# Editing a nanobody against a bacterial polymerase nucleotidyl transferase domain-containing protein

Target, a bacterial polymerase nucleotidyl transferase domain-containing protein: MTDRLTIDREALAAFCRSNGIRKLSLFGSALRDDFGPESDVDVLVEFEEGVRPSLLTLAGLEARLRPFFGGRRVDLGRPEDLHPALADRIMRSAERQYERA

Starting nanobody, numbered sequentially along the chain: QVQLVESGGGLVQAGGSLRLSCTASGRTVSDYNMAWFRQAPGKERDRVSAIFSDGGSTWYHDSVKGRFTISRDNAKNTVYLQMNSLKPEDTAVYYCAATNSYFWIGIRRYRYWGQGTQVTVSS

The two are predicted to dock like this:
Amino acid sequence: MTDRLTIDREALAAFCRSNGIRKLSLFGSALRDDFGPESDVDVLVEFEEGVRPSLLTLAGLEARLRPFFGGRRVDLGRPEDLHPALADRIMRSAERQYERA
Amino acid sequence: QVQLVESGGGLVQAGGSLRLSCTASGRTVSDYNMAWFRQAPGKERDRVSAIFSDGGSTWYHDSVKGRFTISRDNAKNTVYLQMNSLKPEDTAVYYCAATNSYFWIGIRRYRYWGQGTQVTVSS
């Protein structure tokens, strides 16, 4: 998984700080052996307390994250946006890429 | 990408039953989170039921819980909505929809839609 994505950690951290993101994690196909060049990147974000982005802002963040993942399509959401049947497994298996100290 | 075609709609008396079918082509239905939505005249399109790619976990809107059953037949690449004890307020166009997103909140997450099938429940 990590071998197939080269992520500029410093640039990602700066992006997260400037956009009120407390934690950003990968899950889904990016963590599986079948992750390929056409795979989407599933991204889980948790925002700083008091930050409540609009749907338009979330869509904008989704688009602006693509350069960090090789231009791949990003599917961005919050833990409360996860399907209830899948949420516990996803939260347990997600791999942190950024977290505010 | 996936193409979805609904069938099985029609006119039915209150208390009756219908089974809707949503047949997919281009991809396997088990790879997607599938949902049925409905839209009554003058109302917003609402999710009625969903079946998830995790092996078939399901969800139902409270207004249909206990009356509607969603299921999947992977051999036929088809998702069904069995609708029992139908009421006039179930009258709507029913749409099959699919997403490969793990995030289900919001109608915009569903990228693939069928054409819709009319269900009319008369009293």
């Amino acid at each position: 998984m990590t071998d197939r994505l080269t992520i500029d950690r410093e640039a990602l951290a700066a992006f997260c700080r400037s956009n009120g993101i407390r934690k950003l994690s990968l899950f889904g196909s990016a963590l599986r052996d079948d992750f390929g060049p056409e795979s989407d990147v599933d991204v889980l974000v948790e925002f700083e307390e008091g930050v409540r982005p609009s749907l338009l802002t979330l869509a904008g963040l989704e688009a602006r994250l693509r350069p960090f993942f090789g231009g791949r399509r990003v599917d961005l959401g919050r833990p409360e946006d996860l399907h209830p049947a899948l949420a516990d497994r996803i939260m347990r298996s997600a791999e942190r890429q950024y977290e505010r100290a | 990408q996936v193409q979805l075609v609904e069938s099985g709609g029609g006119l039915v008396q209150a208390g009756g039953s219908l089974r809707l079918s949503c047949t997919a082509s281009g991809r396997t239905v088990s790879d997607y989170n599938m949902a049925w939505f409905r839209q009554a005249p003058g109302k917003e399109r609402d999710r009625v039921s969903a079946i998830f790619s995790d092996g078939g976990s399901t969800w139902y809107h409270d207004s249909v819980k206990g009356r509607f059953t969603i299921s999947r037949d992977n051999a036929k690449n088809t998702v069904y909505l069995q609708m029992n004890s139908l009421k006039p307020e179930d009258t709507a166009v029913y749409y099959c929809a699919a997403t490969n997103s793990y995030f289900w909140i919001g109608i915009r997450r569903y990228r693939y839609w069928g054409q819709g099938t009319q269900v009319t429940v008369s009293s």

All structures and effects on binding here are computed predictions, with no experimental test behind them.

## Round 1: phenylalanine 103 to aspartate

Q: What happens when an acid replaces this aromatic ring in the nanobody's CDR3 loop?

A: The modelled interface deteriorates, so the starting design remains the reference, the best design so far. Phe103 nestles against the target's Phe27, Leu44, Asp75, Leu76, Gly77, Asp81 and Leu82, whereas the aspartate variant cannot be placed reliably. This partly hydrophobic patch probably needs the ring's shape to fill it.

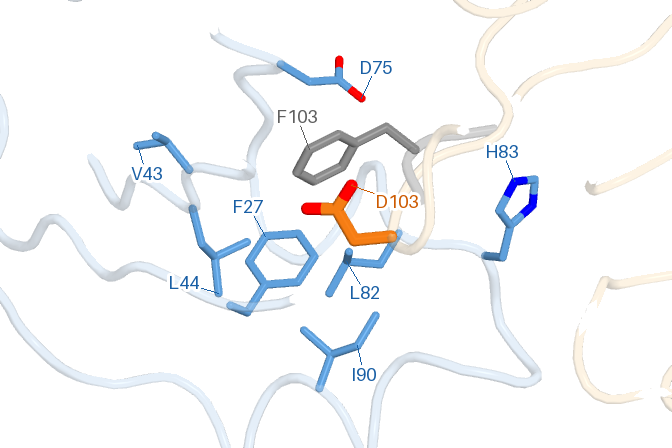
Phenylalanine 103 to aspartate, overlaid on the reference pose near target Phe27, Leu44 and Asp75, with the old side chain gray, the new one orange and target residues blue. Here and below, any dashes link polar atoms that lie close in one sampled model; the discussion ignores those that don't recur across predictions.

## Round 2: tryptophan 104 to methionine, tyrosine 110 to glutamate

Q: How does CDR3 respond to exchanging two aromatic residues?

A: The modelled interface is essentially unchanged, and the reference stays. Met104 keeps tryptophan's backbone hydrogen bond with target Asp81 and its contact with His83, but gives up Leu82 and Pro84. Nanobody position 110 has no steady partner before or after. The large ring at 104 appears dispensable.

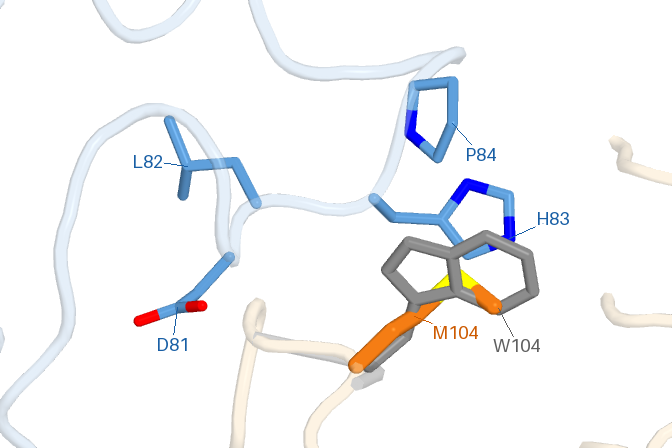
Tryptophan 104 to methionine, beside target Asp81, Leu82, His83 and Pro84.

## Round 3: tyrosine 110 to threonine

Q: What does a small, branched residue do at this CDR3 position?

A: It makes the modelled interface deteriorate and is dropped. The nanobody's Tyr110 has no consistent contact with the target, yet with threonine the binding pose becomes uncertain. The contacts do not explain this result.

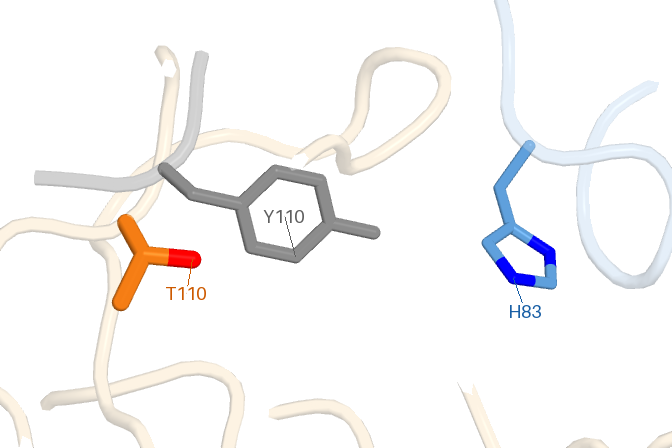
Tyrosine 110 to threonine, shown with target His83.

## Round 4: phenylalanine 52 to tyrosine, tryptophan 104 to tyrosine

Q: What comes of putting tyrosine into both CDR2 and CDR3?

A: The modelled interface holds about level, and neither edit is kept. Phe52 rests against target His83; Tyr52 adds a hydrogen bond to it and also reaches Leu86. Tyr104, however, retains only the backbone bond with target Asp81, and the nanobody's Tyr102 loses its hydrogen bond to target Arg32. Gains and losses may cancel.

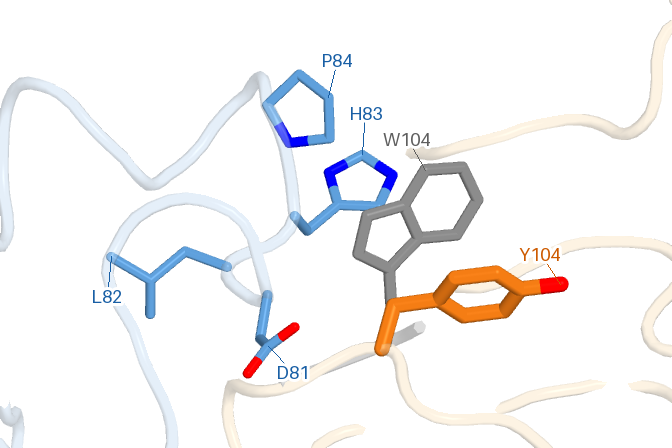
Tryptophan 104 to tyrosine, alongside target Asp81, Leu82, His83 and Pro84.

## Round 5: tryptophan 104 to threonine, glycine 106 to arginine

Q: What if CDR3 sheds a ring and takes on a positive charge?

A: The modelled interface improves, and both edits enter the reference. Thr104 only grazes target Asp81 and His83, where tryptophan sat closely. Arg106, replacing a glycine with no steady contact, forms a salt bridge with target Asp81 and lies against Leu55, although it also nears the positive Arg78.

Elsewhere, the nanobody's Phe52 and Trp59 pick up target Leu86 and His83 respectively, and its Ile105 gains a backbone bond with target Asp81. Its Tyr102 loses target Gly28 and a backbone bond with His83. The salt bridge plausibly helps, but neither edit is tested alone.

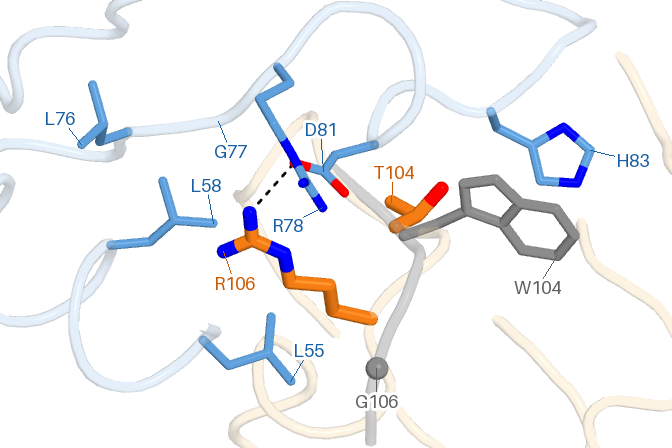
Tryptophan 104 to threonine and glycine 106 to arginine, near target Leu55, Arg78, Asp81 and His83.

## Round 6: threonine 58 to isoleucine, phenylalanine 103 to tryptophan

Q: How do bulkier residues fare at these CDR2 and CDR3 sites?

A: The modelled interface deteriorates sharply, and both edits are discarded. No dependable pose emerges. Thr58 has no steady target contact, while Phe103 occupies the patch around target Phe27 and Leu44. Tryptophan may fit that space poorly, though Ile58 could also contribute.

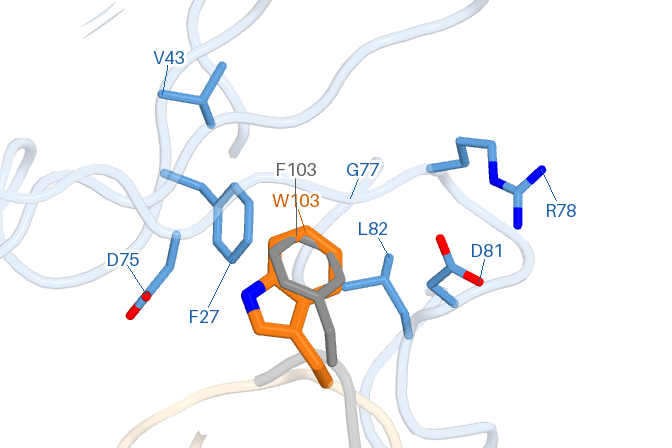
Phenylalanine 103 to tryptophan, among target Phe27, Asp75, Asp81 and Leu82.

## Round 7: serine 57 to threonine

Q: What difference does one extra methyl group make in CDR2?

A: The modelled interface improves, and Thr57 joins the reference. Serine has no lasting contact, but threonine touches target Leu86 and hydrogen-bonds to Arg89. Its methyl and hydroxyl seem suited to this meeting of hydrophobic and polar surfaces. The nanobody's Tyr102 also trades target Asp42 for Leu86, and its Phe52 leaves target Ala85.

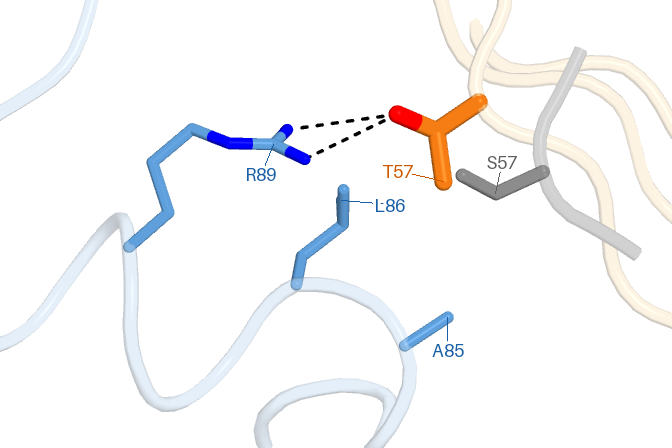
Serine 57 to threonine, next to target Ala85, Leu86 and Arg89.

## Round 8: phenylalanine 103 to methionine

Q: What happens with a flexible hydrophobic chain in place of the CDR3 ring?

A: The modelled interface deteriorates severely, so Phe103 stays. Its broad contact with target Phe27, Leu44 and their neighbours gives way to an uncertain pose. With aspartate and tryptophan variants also faring badly, the site appears to favor the phenyl ring's particular size and flatness.

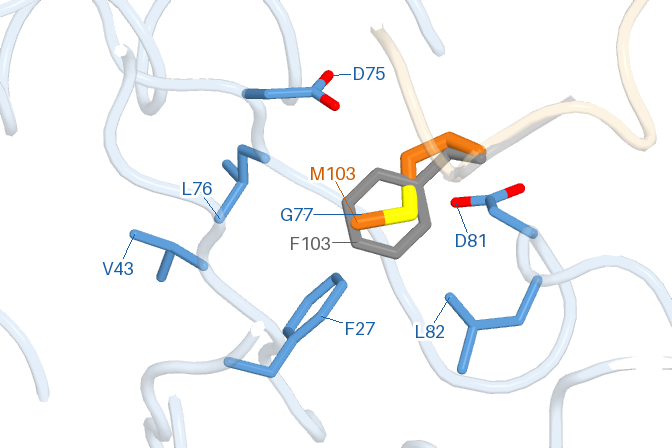
Phenylalanine 103 to methionine, with target Phe27, Asp75, Leu76 and Leu82.

## Round 9: serine 101 to glutamate

Q: How does a longer, acidic side chain fare here in CDR3?

A: A large deterioration of the modelled interface follows, and serine is retained. Ser101 hydrogen-bonds to target Asp75, whereas the glutamate variant has no trustworthy placement. The extra length may be hard to accommodate, with repulsion between the acids possibly adding to the cost.

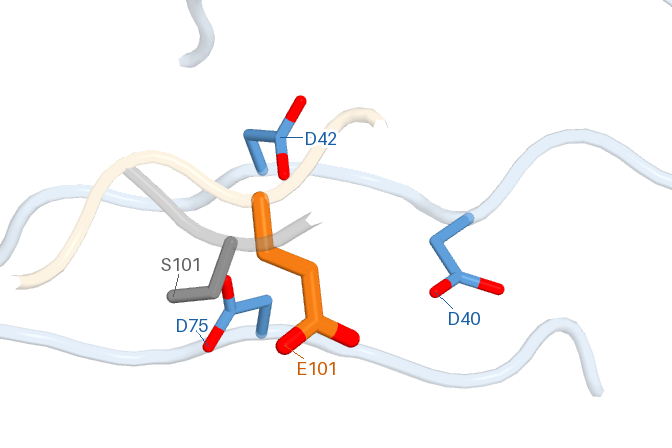
Serine 101 to glutamate, near target Asp40, Asp42 and Asp75.

## Round 10: tyrosine 102 to tryptophan

Q: What does a larger ring do at this CDR3 position?

A: It improves the modelled interface and becomes part of the reference. Tyr102 lies against target Phe27, Leu86 and Ile90. Trp102 keeps Phe27 and Leu86, loses Ile90, and hydrogen-bonds through its backbone to target Asp75. The broader ring may seat the loop in a way that permits this bond.

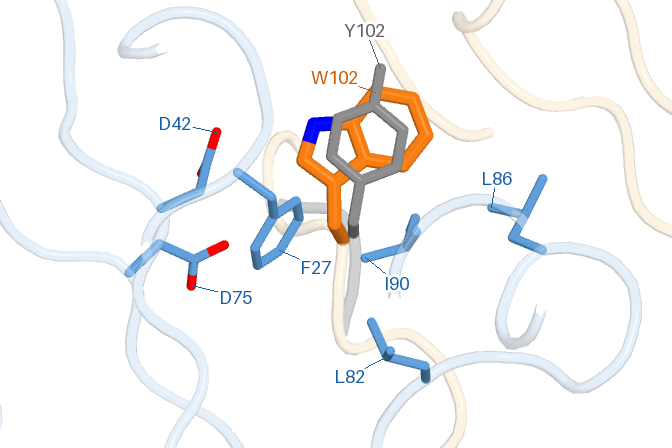
Tyrosine 102 to tryptophan, among target Phe27, Asp75, Leu86 and Ile90.

## Round 11: asparagine 100 to arginine, isoleucine 105 to histidine

Q: What follows from adding a positive charge and a polar ring to CDR3?

A: The modelled interface improves, and both edits carry forward. Asn100 merely brushes target Asp40, Arg73 and Asp75, while Arg100 forms a salt bridge with Asp40 despite the nearby Arg73. His105 preserves isoleucine's backbone bond with target Asp81 and its contacts with Asp81 and Pro84, but loses His83. The new charge pair is a plausible benefit, though the edits' effects cannot be separated.

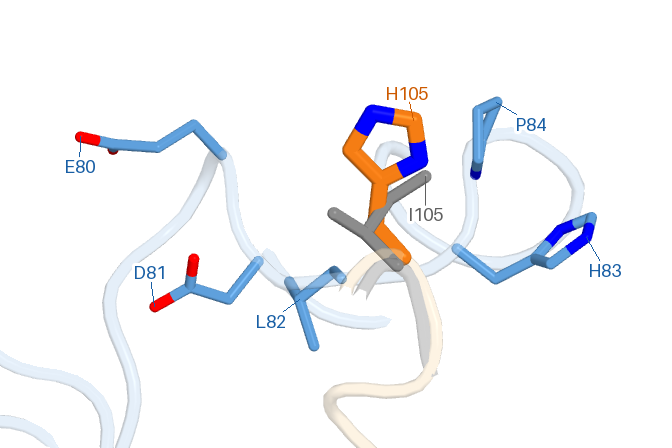
Isoleucine 105 to histidine, beside target Glu80, Asp81, His83 and Pro84.

## Round 12: threonine 57 to leucine, serine 101 to isoleucine

Q: What if hydrocarbon side chains replace hydroxyl-bearing ones in CDR2 and CDR3?

A: The modelled interface deteriorates greatly, and the reference stands. Thr57 hydrogen-bonds to target Arg89, and Ser101 to target Asp75. Neither new side chain can make such a bond, and the variant finds no reliable pose. Added bulk and lost polarity could both matter, at either site.

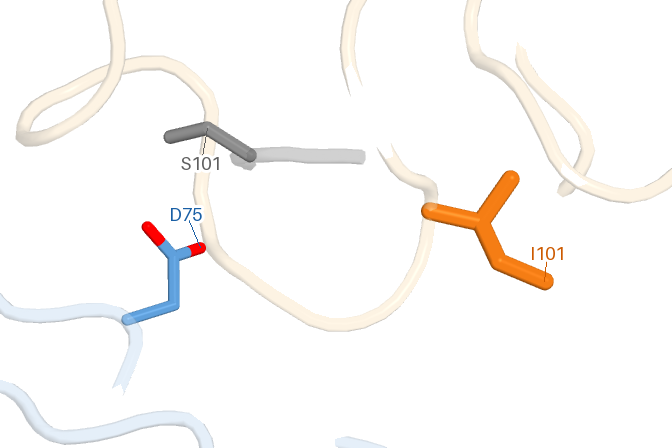
Serine 101 to isoleucine, overlaid on the reference pose beside target Asp75.

## Round 13: aspartate 54 to glutamate, serine 101 to threonine

Q: How do CDR2 and CDR3 respond to one extra carbon each?

A: The modelled interface deteriorates steeply, and neither edit survives. Asp54 forms a salt bridge with target Arg89, but Glu54 only skims Arg89 and Arg32. Thr101 still bonds to target Asp75, while the nanobody's Arg109 loses its hydrogen bond to the backbone of target Leu76. Since both edits conserve chemistry, geometry probably matters at one or both sites.

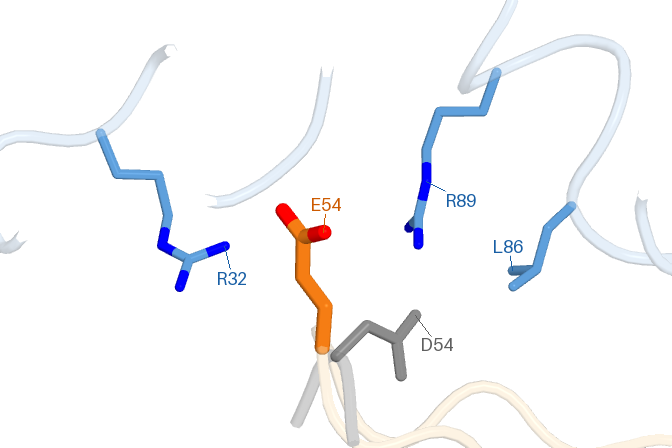
Aspartate 54 to glutamate, with target Arg32, Leu86 and Arg89.

## Round 14: aspartate 54 to leucine, threonine 57 to leucine

Q: What does a pair of leucines do in CDR2?

A: The modelled interface deteriorates, leaving the reference in place. Both leucines lean on target Arg89, replacing the salt bridge from Asp54 and the hydrogen bond from Thr57, and position 57 loses target Leu86. Nonpolar contact seems a poor substitute for polar partners around this arginine.

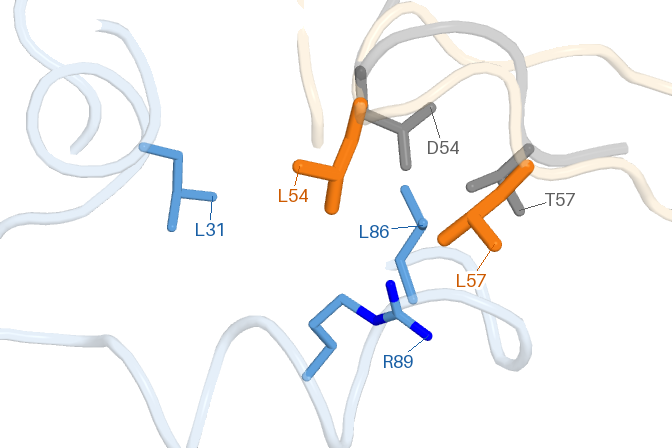
Aspartate 54 to leucine and threonine 57 to leucine, near target Leu31, Leu86 and Arg89.

## Round 15: phenylalanine 52 to methionine

Q: What happens when this CDR2 ring becomes a flexible chain?

A: The modelled interface deteriorates heavily, so Phe52 remains. Methionine touches the same target residues, His83 and Leu86, but other contacts disappear. The nanobody's Thr57 and Trp102 lose their hydrogen bonds to target Arg89 and Asp75, and its Trp59 leaves target Ala85. A ring here may brace the surrounding loops, consistent with tyrosine being tolerated in round 4.

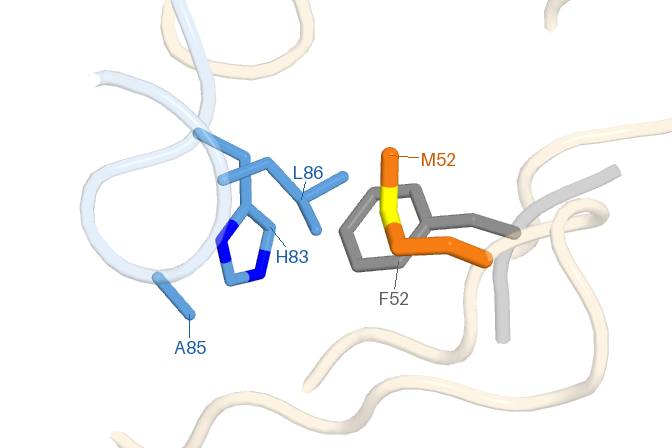
Phenylalanine 52 to methionine, against target His83, Ala85 and Leu86.

## Round 16: serine 101 to arginine

Q: How does a long, positive side chain fare at this CDR3 site?

A: The modelled interface deteriorates sharply, and the edit is set aside. In place of serine's hydrogen bond, Arg101 makes salt bridges with target Asp75 and Glu62. However, the nanobody's Arg106 loses its bridge to target Asp81, and its Arg109 loses its bonds to target Asp75 and Leu76. The bulky newcomer appears to disrupt an existing network.

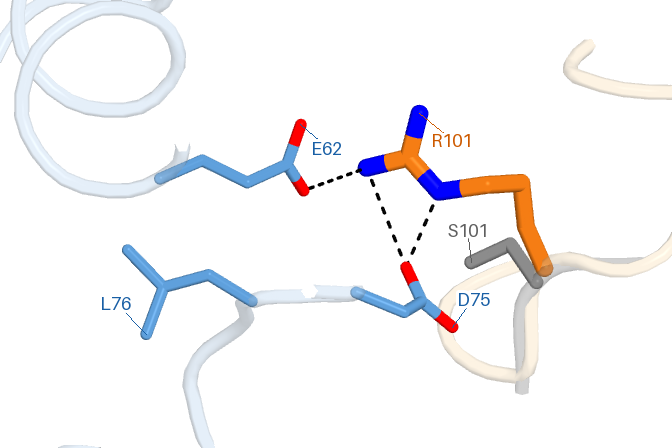
Serine 101 to arginine, with target Glu62, Asp75 and Leu76.

## Round 17: serine 101 to glutamine

Q: What about a neutral amide at the same position?

A: Again the modelled interface deteriorates greatly, and serine stays. Gln101 keeps the hydrogen bond to target Asp75 and presses against that residue, but the nanobody's Trp102 and Arg109 both lose their bonds to it. Every replacement tried at 101 is larger than serine, suggesting that its small size lets neighbours share this part of the target.

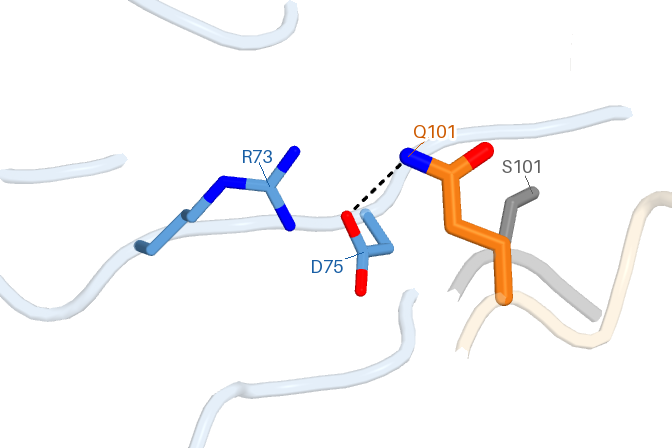
Serine 101 to glutamine, beside target Arg73 and Asp75.

## Round 18: aspartate 54 to tyrosine, arginine 106 to tyrosine

Q: What if tyrosines replace charged residues in CDR2 and CDR3?

A: The result is a severe deterioration of the modelled interface, and the reference is retained. Tyr54 scarcely reaches target Arg89, while Tyr106 rests on target Asp81 and loses Leu55. The salt bridges to Arg89 and Asp81 are both gone, a likely cost, although each edit's share is unknown.

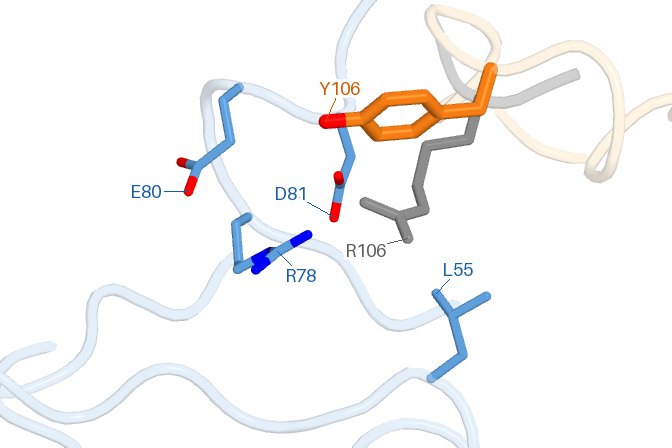
Arginine 106 to tyrosine, near target Leu55, Arg78, Glu80 and Asp81.

## The resulting design

The best design is the reference from round 11, whose confidently modelled interface is greatly improved over the start. It combines serine 57 to threonine, asparagine 100 to arginine, tyrosine 102 to tryptophan, tryptophan 104 to threonine, isoleucine 105 to histidine and glycine 106 to arginine.

Final nanobody: QVQLVESGGGLVQAGGSLRLSCTASGRTVSDYNMAWFRQAPGKERDRVSAIFSDGGTTWYHDSVKGRFTISRDNAKNTVYLQMNSLKPEDTAVYYCAATRSWFTHRIRRYRYWGQGTQVTVSS

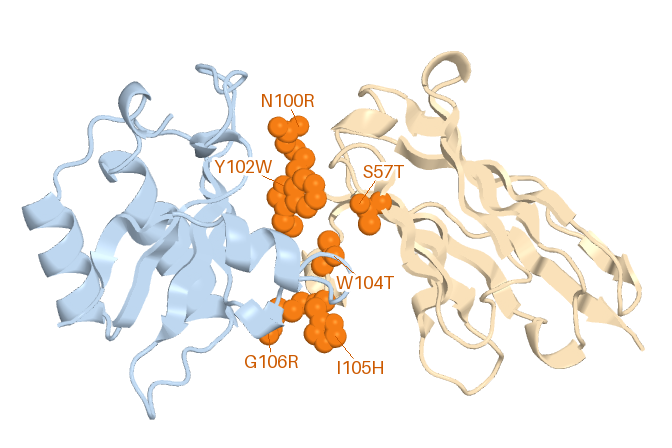
The whole final complex, with the target pale blue, the nanobody pale orange and side chains that differ from the start as orange spheres.

## What this target wants from a binder

The predictions favor an aromatic core in CDR3, with Phe103 on the patch around target Phe27 and Leu44, and Trp102 against target Phe27 and Leu86. Around it, the nanobody's Arg100, Arg106 and Arg109 pair with target Asp40, Asp81 and Asp75 respectively, while a small Ser101 shares Asp75. Binder positions 104 and 105 hold target Asp81 through their backbones and seem less particular about side chains.

In CDR2, the models favor an aromatic residue at 52 against target His83 and Leu86, Trp59 against target His83 and Ala85, and the short, polar Asp54 and Thr57 facing target Arg89.

They argue against replacing Phe103, enlarging Ser101, removing the ring at 52, or trading charged and polar partners for hydrophobic bulk. Even a new salt bridge can accompany weaker predicted binding when neighbouring bonds are lost.